# Reading an antibody interface with MutS, swap by swap

The starting design is an antibody Fv set against an acidic helix and neighbouring loops of the DNA mismatch repair protein MutS from Acidobacteriota, possibly a single domain of it.

Starting design: VH: EVQLQQSGPVLVKPGASVKISCKASGYTFTSYFMHWVRQSNGKSLEWIGRIVPESGRASYKHNFKDKASLTVDKSSSTAYMELHSLTSEDSAVYYCARSPKMYWGQGTTLTVSS VL: QAVVTQESALTTSPGETVTLTCRSSTGAITSGQLANWVQEKPDHLFTGLIAGTKNRAPGVPARFSGSLIGDKAALTITGAQTEDEAIYFCALRYILSMVFGGGTKLTVL

Target: MTEDEQPVELPIEDSIDLHTFAPRDIPDVVASYLEAAQEAGFEEVRIIHGRGIGVQKERVRGVLEKSALVEAFEEATPDRGGWGATVVRLARLRSS

Folding the sequences together gives this model.
Amino acid sequence: MTEDEQPVELPIEDSIDLHTFAPRDIPDVVASYLEAAQEAGFEEVRIIHGRGIGVQKERVRGVLEKSALVEAFEEATPDRGGWGATVVRLARLRSS
Amino acid sequence: EVQLQQSGPVLVKPGASVKISCKASGYTFTSYFMHWVRQSNGKSLEWIGRIVPESGRASYKHNFKDKASLTVDKSSSTAYMELHSLTSEDSAVYYCARSPKMYWGQGTTLTVSS
Amino acid sequence: QAVVTQESALTTSPGETVTLTCRSSTGAITSGQLANWVQEKPDHLFTGLIAGTKNRAPGVPARFSGSLIGDKAALTITGAQTEDEAIYFCALRYILSMVFGGGTKLTVL
């Protein structure tokens, strides 16, 4: 774990791989990614958290359940990562 | 009518700390992020950091993570930035700005004078 | 960290179309780099114009538009007006950060 991990200048894509981030940073990374993805105009994104014993998956789900940016989420289909990824449908950016 | 009302100008000596407030109205405070930005000598803007009001989690530009501390008070819909160990180089106008759909506060002038 | 570069100054006339540009030291600005445009008028009046490269903020006049042109992000003012005289900042949005350019002073004569 890196306590000095800096924000990275990653392009905003319709998926994000969380494996390179420290576990304690995952909630902030997910929240920020969702906001950036909505600004980019994505309607659906995929968050790759890994399969392990499910610790990262639960951290991600905790953020998604509380986020006003999330309309729905579900486990990815097998060809999109299965239980190692979560598919999120984003709320549309409000015009006002 | 979205408004971000910042606290008034501050004059302090080097080494001091100050806390700038940004009171939000006209929208659901916890549904948007709050950014902090400064403008020195009327020149370029520097992004300081942003806070997620729902969780209280903040992210900072590397050079500001020991300079600034971002917090929120959800009950009063107010964001705060505390600036530490001030020097004359920190003299600037500081702004809060909502994201997305950027609304800006009116700015808080900070003067650090020996 | 990326350095964001803008024209330092541009001059236009009322009714003309003017385009301001924004480029990144890290390479081309593509759909994966979210450009934002902010207007500064006298007495530190800041107004967000464009987010997500092309999305006009509520209440912003239709003459302002955002786009990608070549390797750069662009703000185009179609039919400039005298009240558009201002400083315009570009900012590139990343997941956890934002980087501002130096600003373009637009003069409308």

H: and L: mark the binder's heavy and light chains, and unprefixed residues belong to the target. Numbering runs sequentially along each chain.

Along the helix, H:R50 pairs with D28, H:F33 lies over A31, S32 and E35, and L:R93 pairs with E35 and E39. The light chain also meets the loop from P7 to I12. All structures, and every gain, loss or tie in binding, are computed rather than measured.

## L:N55→R

L:N55, in CDR-L2, only grazes E39. What happens with arginine here?

The modelled interface improves, and this mutant becomes the baseline. Arginine hydrogen-bonds to the E39 backbone and rests against L93, probably thanks to its longer reach.

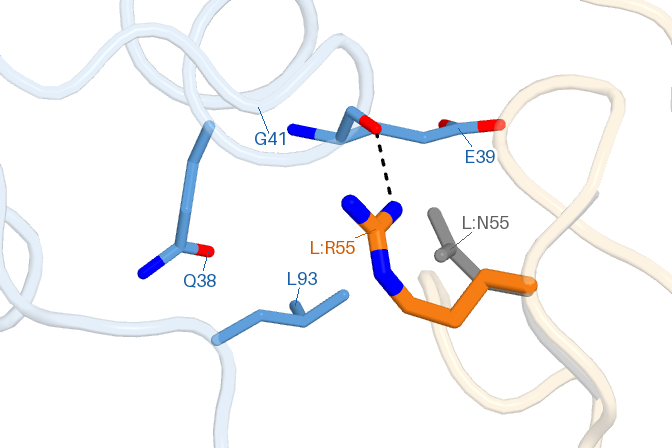
L:N55→R, with the old side chain gray, the new one orange, and target residues Q38, E39 and L93 blue. Throughout, dashed lines are the polar contacts of just the one model drawn; the text follows the consensus of the predictions, so the two can differ.

## L:R93→M

In CDR-L3, L:R93 forms salt bridges with E35 and E39 and hydrogen-bonds to the S32 backbone. Can methionine substitute?

Predicted binding is sharply reduced. No reliable placement emerges, which suggests that the acidic pair needs a positive partner here.

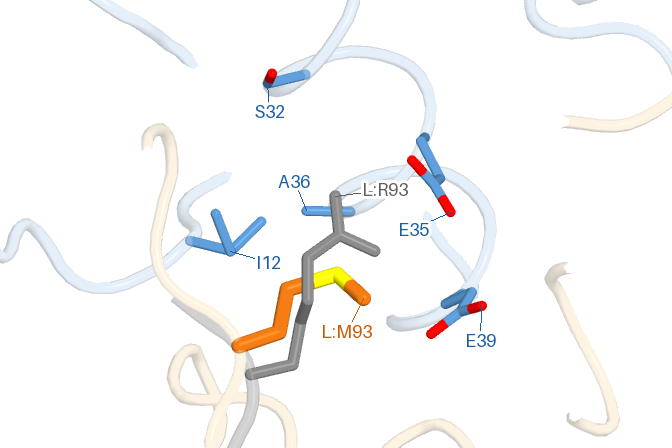
L:R93→M beside S32, E35 and E39.

## L:G32→W

L:G32, in CDR-L1, shares a backbone hydrogen bond with I12. How does tryptophan fare?

It ranks far worse. The ring reaches F42, but the backbone bond disappears, likely because bulk prevents the close approach glycine allows.

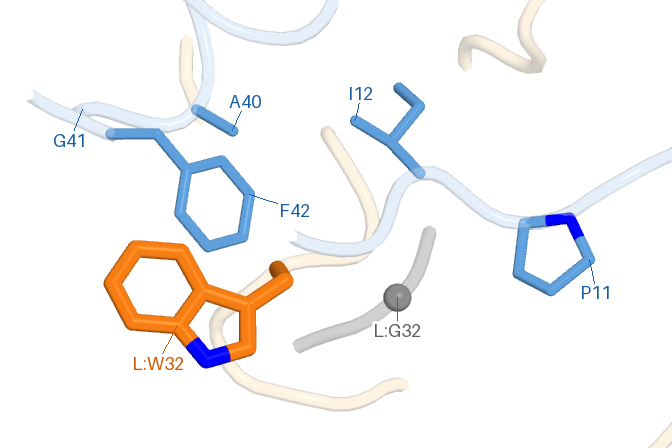
L:G32→W near I12 and F42.

## L:G52→L

The backbone of L:G52, in CDR-L2, hydrogen-bonds to E39. What does leucine do?

The swap is predicted to destabilize the complex. Leucine merely brushes E39, the binder shifts, and H:R50 loses its bond to S32. There seems to be too little room.

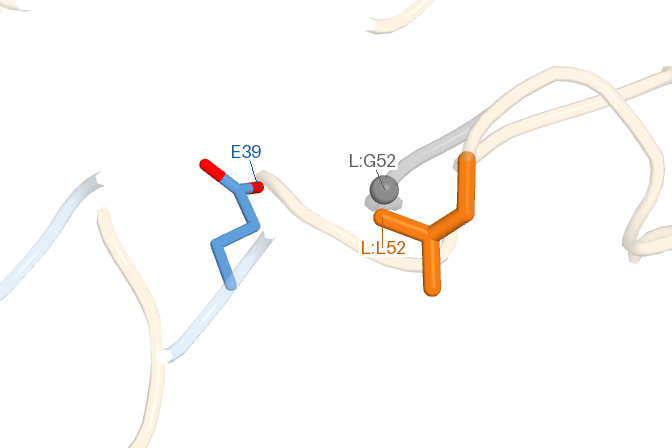
L:G52→L beside E39.

## H:R50→S

H:R50, in CDR-H2, forms a salt bridge with D28 and a hydrogen bond with S32. What follows from serine?

The modelled interface deteriorates. Serine makes no lasting contact, and a new bond from H:S55 to D28 apparently cannot replace the charge pair.

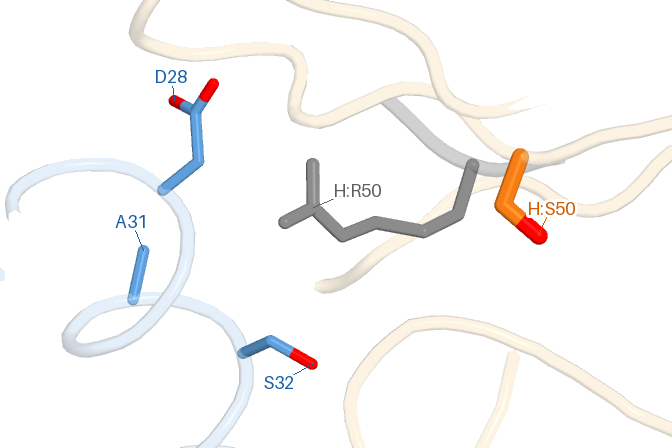
H:R50→S with D28, A31 and S32.

## H:V52→I and L:L96→F

H:V52 (CDR-H2) skims A31, while L:L96 (CDR-L3) rests on V29. What if both grow?

Predicted binding is essentially unchanged, and the baseline stays. Isoleucine still skims A31, while phenylalanine adds L10, F21 and S32 without evident benefit.

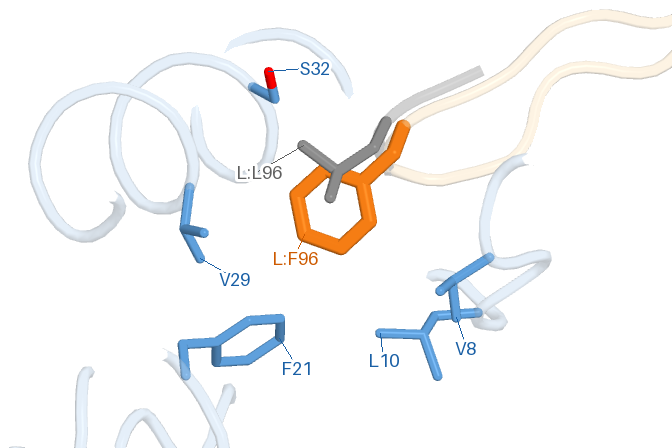
L:L96→F among L10, F21, V29 and S32.

## H:V52→I and H:P100→K

H:P100, in CDR-H3, lies against L93. How does lysine fare there, together with isoleucine at H:V52, beside A31?

This mutant ranks better, and both swaps join the baseline. Lysine keeps the L93 contact, lies along E35 and hydrogen-bonds to Q38, while isoleucine only brushes the helix. L:R55 gains a salt bridge with E39. Added positive charge plausibly suits this acidic patch, though neither swap is tested alone.

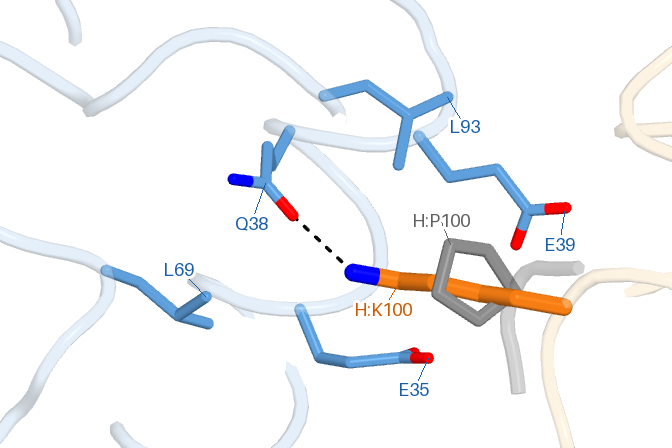
H:P100→K with E35, Q38 and L93.

## H:F33→E and L:A57→H

H:F33 (CDR-H1) covers S32 and E35, whereas framework residue L:A57 has no steady contact. What do glutamate and histidine bring?

Together they reduce predicted binding. Glutamate hydrogen-bonds to S32 but sits near the like-charged E35, and histidine finds no partner. Repulsion is a possible cause.

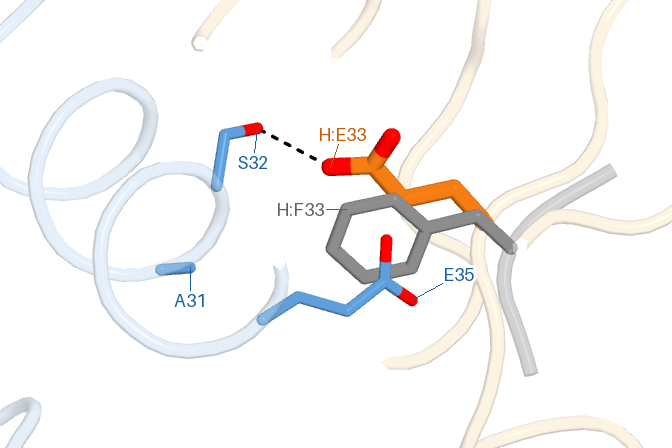
H:F33→E beside A31, S32 and E35.

## L:L34→V

L:L34, in CDR-L1, nestles against I12, E39 and A40. Does trimming it to valine matter?

The mutant ranks about level and is not kept. Valine reaches the same residues, so a smaller hydrophobic group appears sufficient.

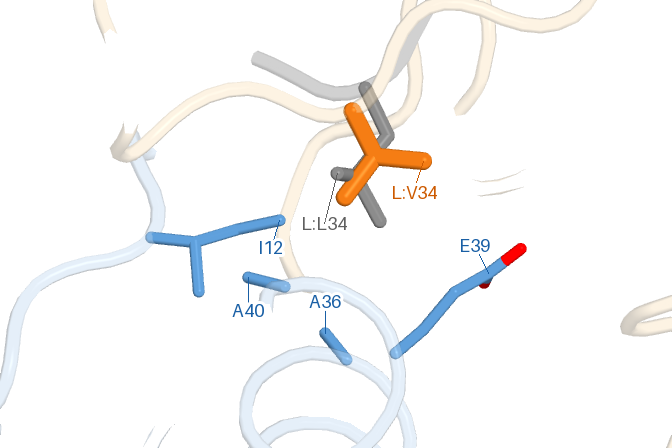
L:L34→V among I12, E39 and A40.

## H:F33→E and L:Y94→G

L:Y94 (CDR-L3) lies along E9 and L10. What if it becomes glycine while glutamate replaces H:F33 over S32 and E35?

The modelled interface deteriorates severely. Glycine only grazes I12, glutamate again sits close to E35, and H:R50 loses its salt bridge with D28. Lost packing may compound repulsion.

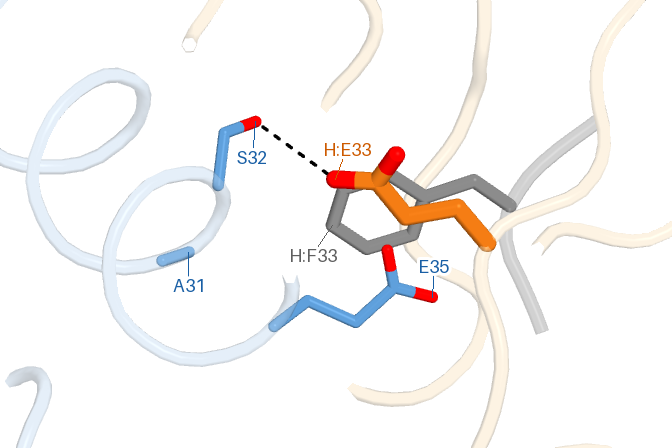
H:F33→E with A31, S32 and E35.

## H:F33→E

How does glutamate alone fare in place of the ring covering S32 and E35?

It ranks worse. Despite a hydrogen bond to S32, it probably repels E35, and L:R93 loses its salt bridge with E39. This swap could thus explain the setback with L:A57→H, while L:Y94→G likely deepens the loss in its pairing.

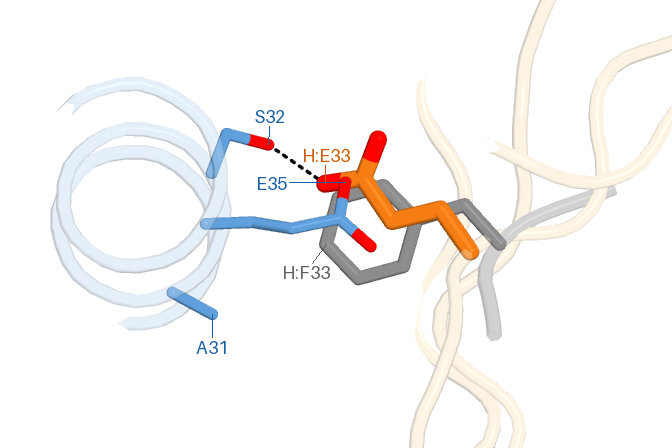
H:F33→E facing S32 and E35.

## L:Y94→K

Can lysine take the place of L:Y94 along E9 and L10?

Predicted binding is reduced. Lysine contacts V8 instead and forms no salt bridge with E9, suggesting that the ring's packing matters more here than charge.

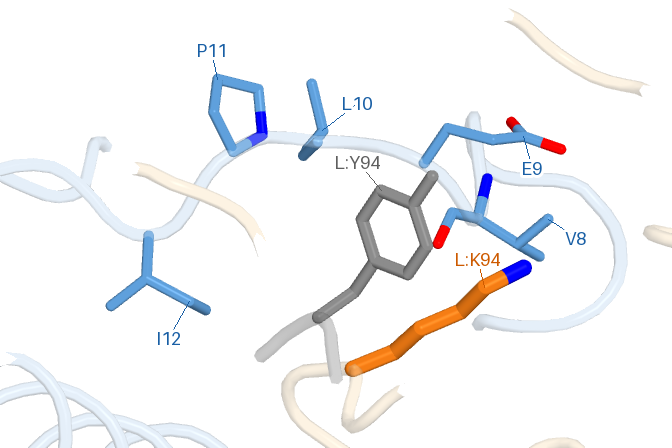
L:Y94→K along V8, E9 and L10.

## L:L96→F

L:L96 still rests on V29. What does phenylalanine do by itself?

The ranking hardly moves, so leucine stays. The ring adds M1, L10, F21 and S32, perhaps offset by losses elsewhere, including the bond from L:G52 to E39.

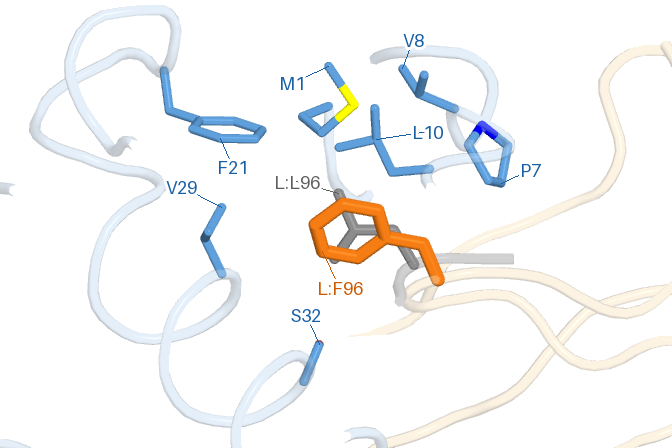
L:L96→F among M1, L10, F21 and V29.

## L:L34→R

L:L34 touches E39 as well as I12 and A40. Does arginine suit this spot?

The swap is predicted to destabilize the complex. Arginine holds no steady contact, and L:R55 loses its salt bridge with E39. The site seems to prefer compact, nonpolar packing.

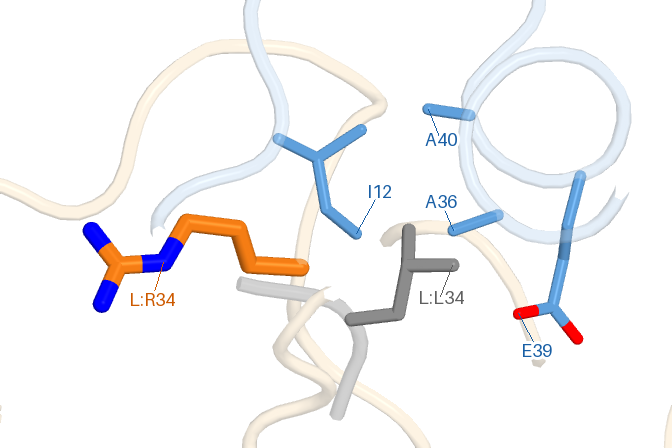
L:L34→R near I12, E39 and A40.

## H:R57→G and L:A57→H

H:R57 (CDR-H2) leans on P27 and D28, while L:A57 lacks a steady partner. What comes of glycine and histidine?

Predicted binding stays about the same, and neither is adopted. Glycine brushes D28 and histidine S96. The arginine's packing looks dispensable, unless the swaps offset each other.

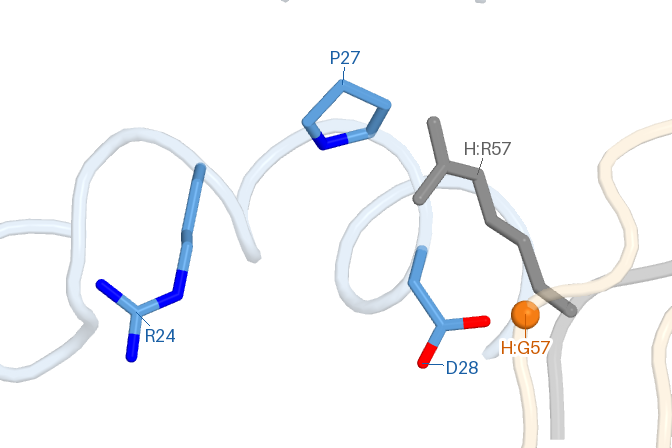
H:R57→G with R24, P27 and D28.

## H:F33→K and L:L34→H

H:F33 covers S32 and E35, and L:L34 meets I12, E39 and A40. What if both turn polar?

The mutant ranks far worse, with no dependable binding arrangement. Losing hydrophobic packing at both sites may be responsible, but their shares cannot be separated.

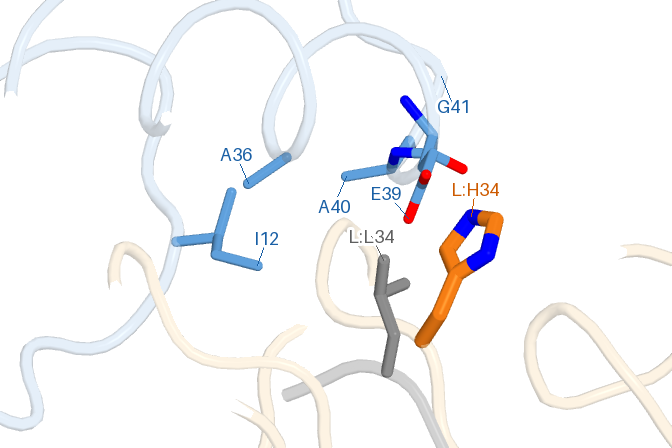
L:L34→H near I12, E39 and A40.

## H:F33→L and H:K101→M

H:K101 (CDR-H3) hydrogen-bonds to the S95 backbone and touches S96. How does methionine fare there, with leucine replacing H:F33 over S32 and E35?

The modelled interface deteriorates. Leucine retains only E35, and methionine makes no lasting contact. Either loss could contribute.

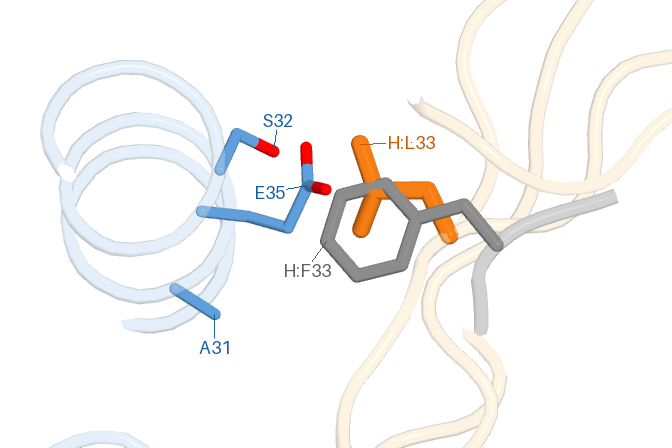
H:F33→L beside S32 and E35.

## H:I52→R and H:S99→E

H:I52 lightly touches D28, A31 and S32, and H:S99 (CDR-H3) grazes E35. What happens when both become charged?

Predicted binding is reduced. Arginine settles against D28 and A31, but glutamate lands near E35, and H:R57 approaches R24. These like-charge encounters may outweigh the new packing.

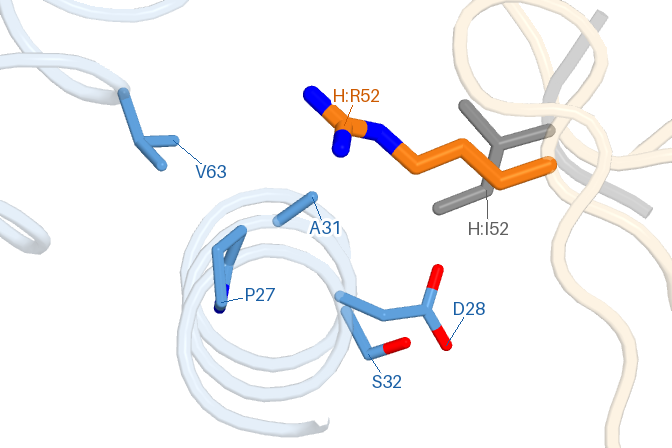
H:I52→R with D28, A31 and S32.

## What this target wants

The best design carries L:N55→R, H:V52→I and H:P100→K. It ranks far better than the start, and its interface is predicted with moderate confidence.

Final design: VH: EVQLQQSGPVLVKPGASVKISCKASGYTFTSYFMHWVRQSNGKSLEWIGRIIPESGRASYKHNFKDKASLTVDKSSSTAYMELHSLTSEDSAVYYCARSKKMYWGQGTTLTVSS VL: QAVVTQESALTTSPGETVTLTCRSSTGAITSGQLANWVQEKPDHLFTGLIAGTKRRAPGVPARFSGSLIGDKAALTITGAQTEDEAIYFCALRYILSMVFGGGTKLTVL

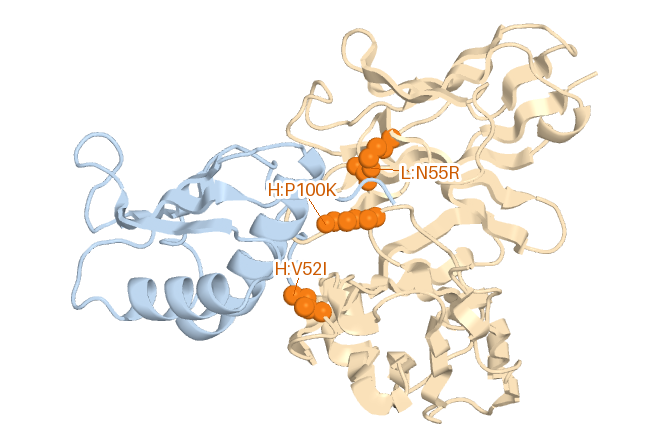
The whole final complex, with the target pale blue, the binder pale orange and the changed side chains as orange spheres.

The predictions favor long, positive side chains along the acidic helix: H:R50 at D28, L:R93 at E35 and E39, L:R55 at E39, and probably H:K100 beside E35 and Q38.

Elsewhere they favor packing, with aromatic rings at H:F33 and L:Y94 and leucine or valine at L:L34. L:I95 contacts both loop and helix but is never varied. Leucine and phenylalanine serve about equally at L:L96, so extra contacts need not improve predicted binding.

The models disfavor bulk at L:G32 and L:G52, whose backbones bond to the target, and acidic side chains beside E35. They also disfavor trading packing for positive charge at L:L34 or L:Y94, even though each lies next to a target glutamate.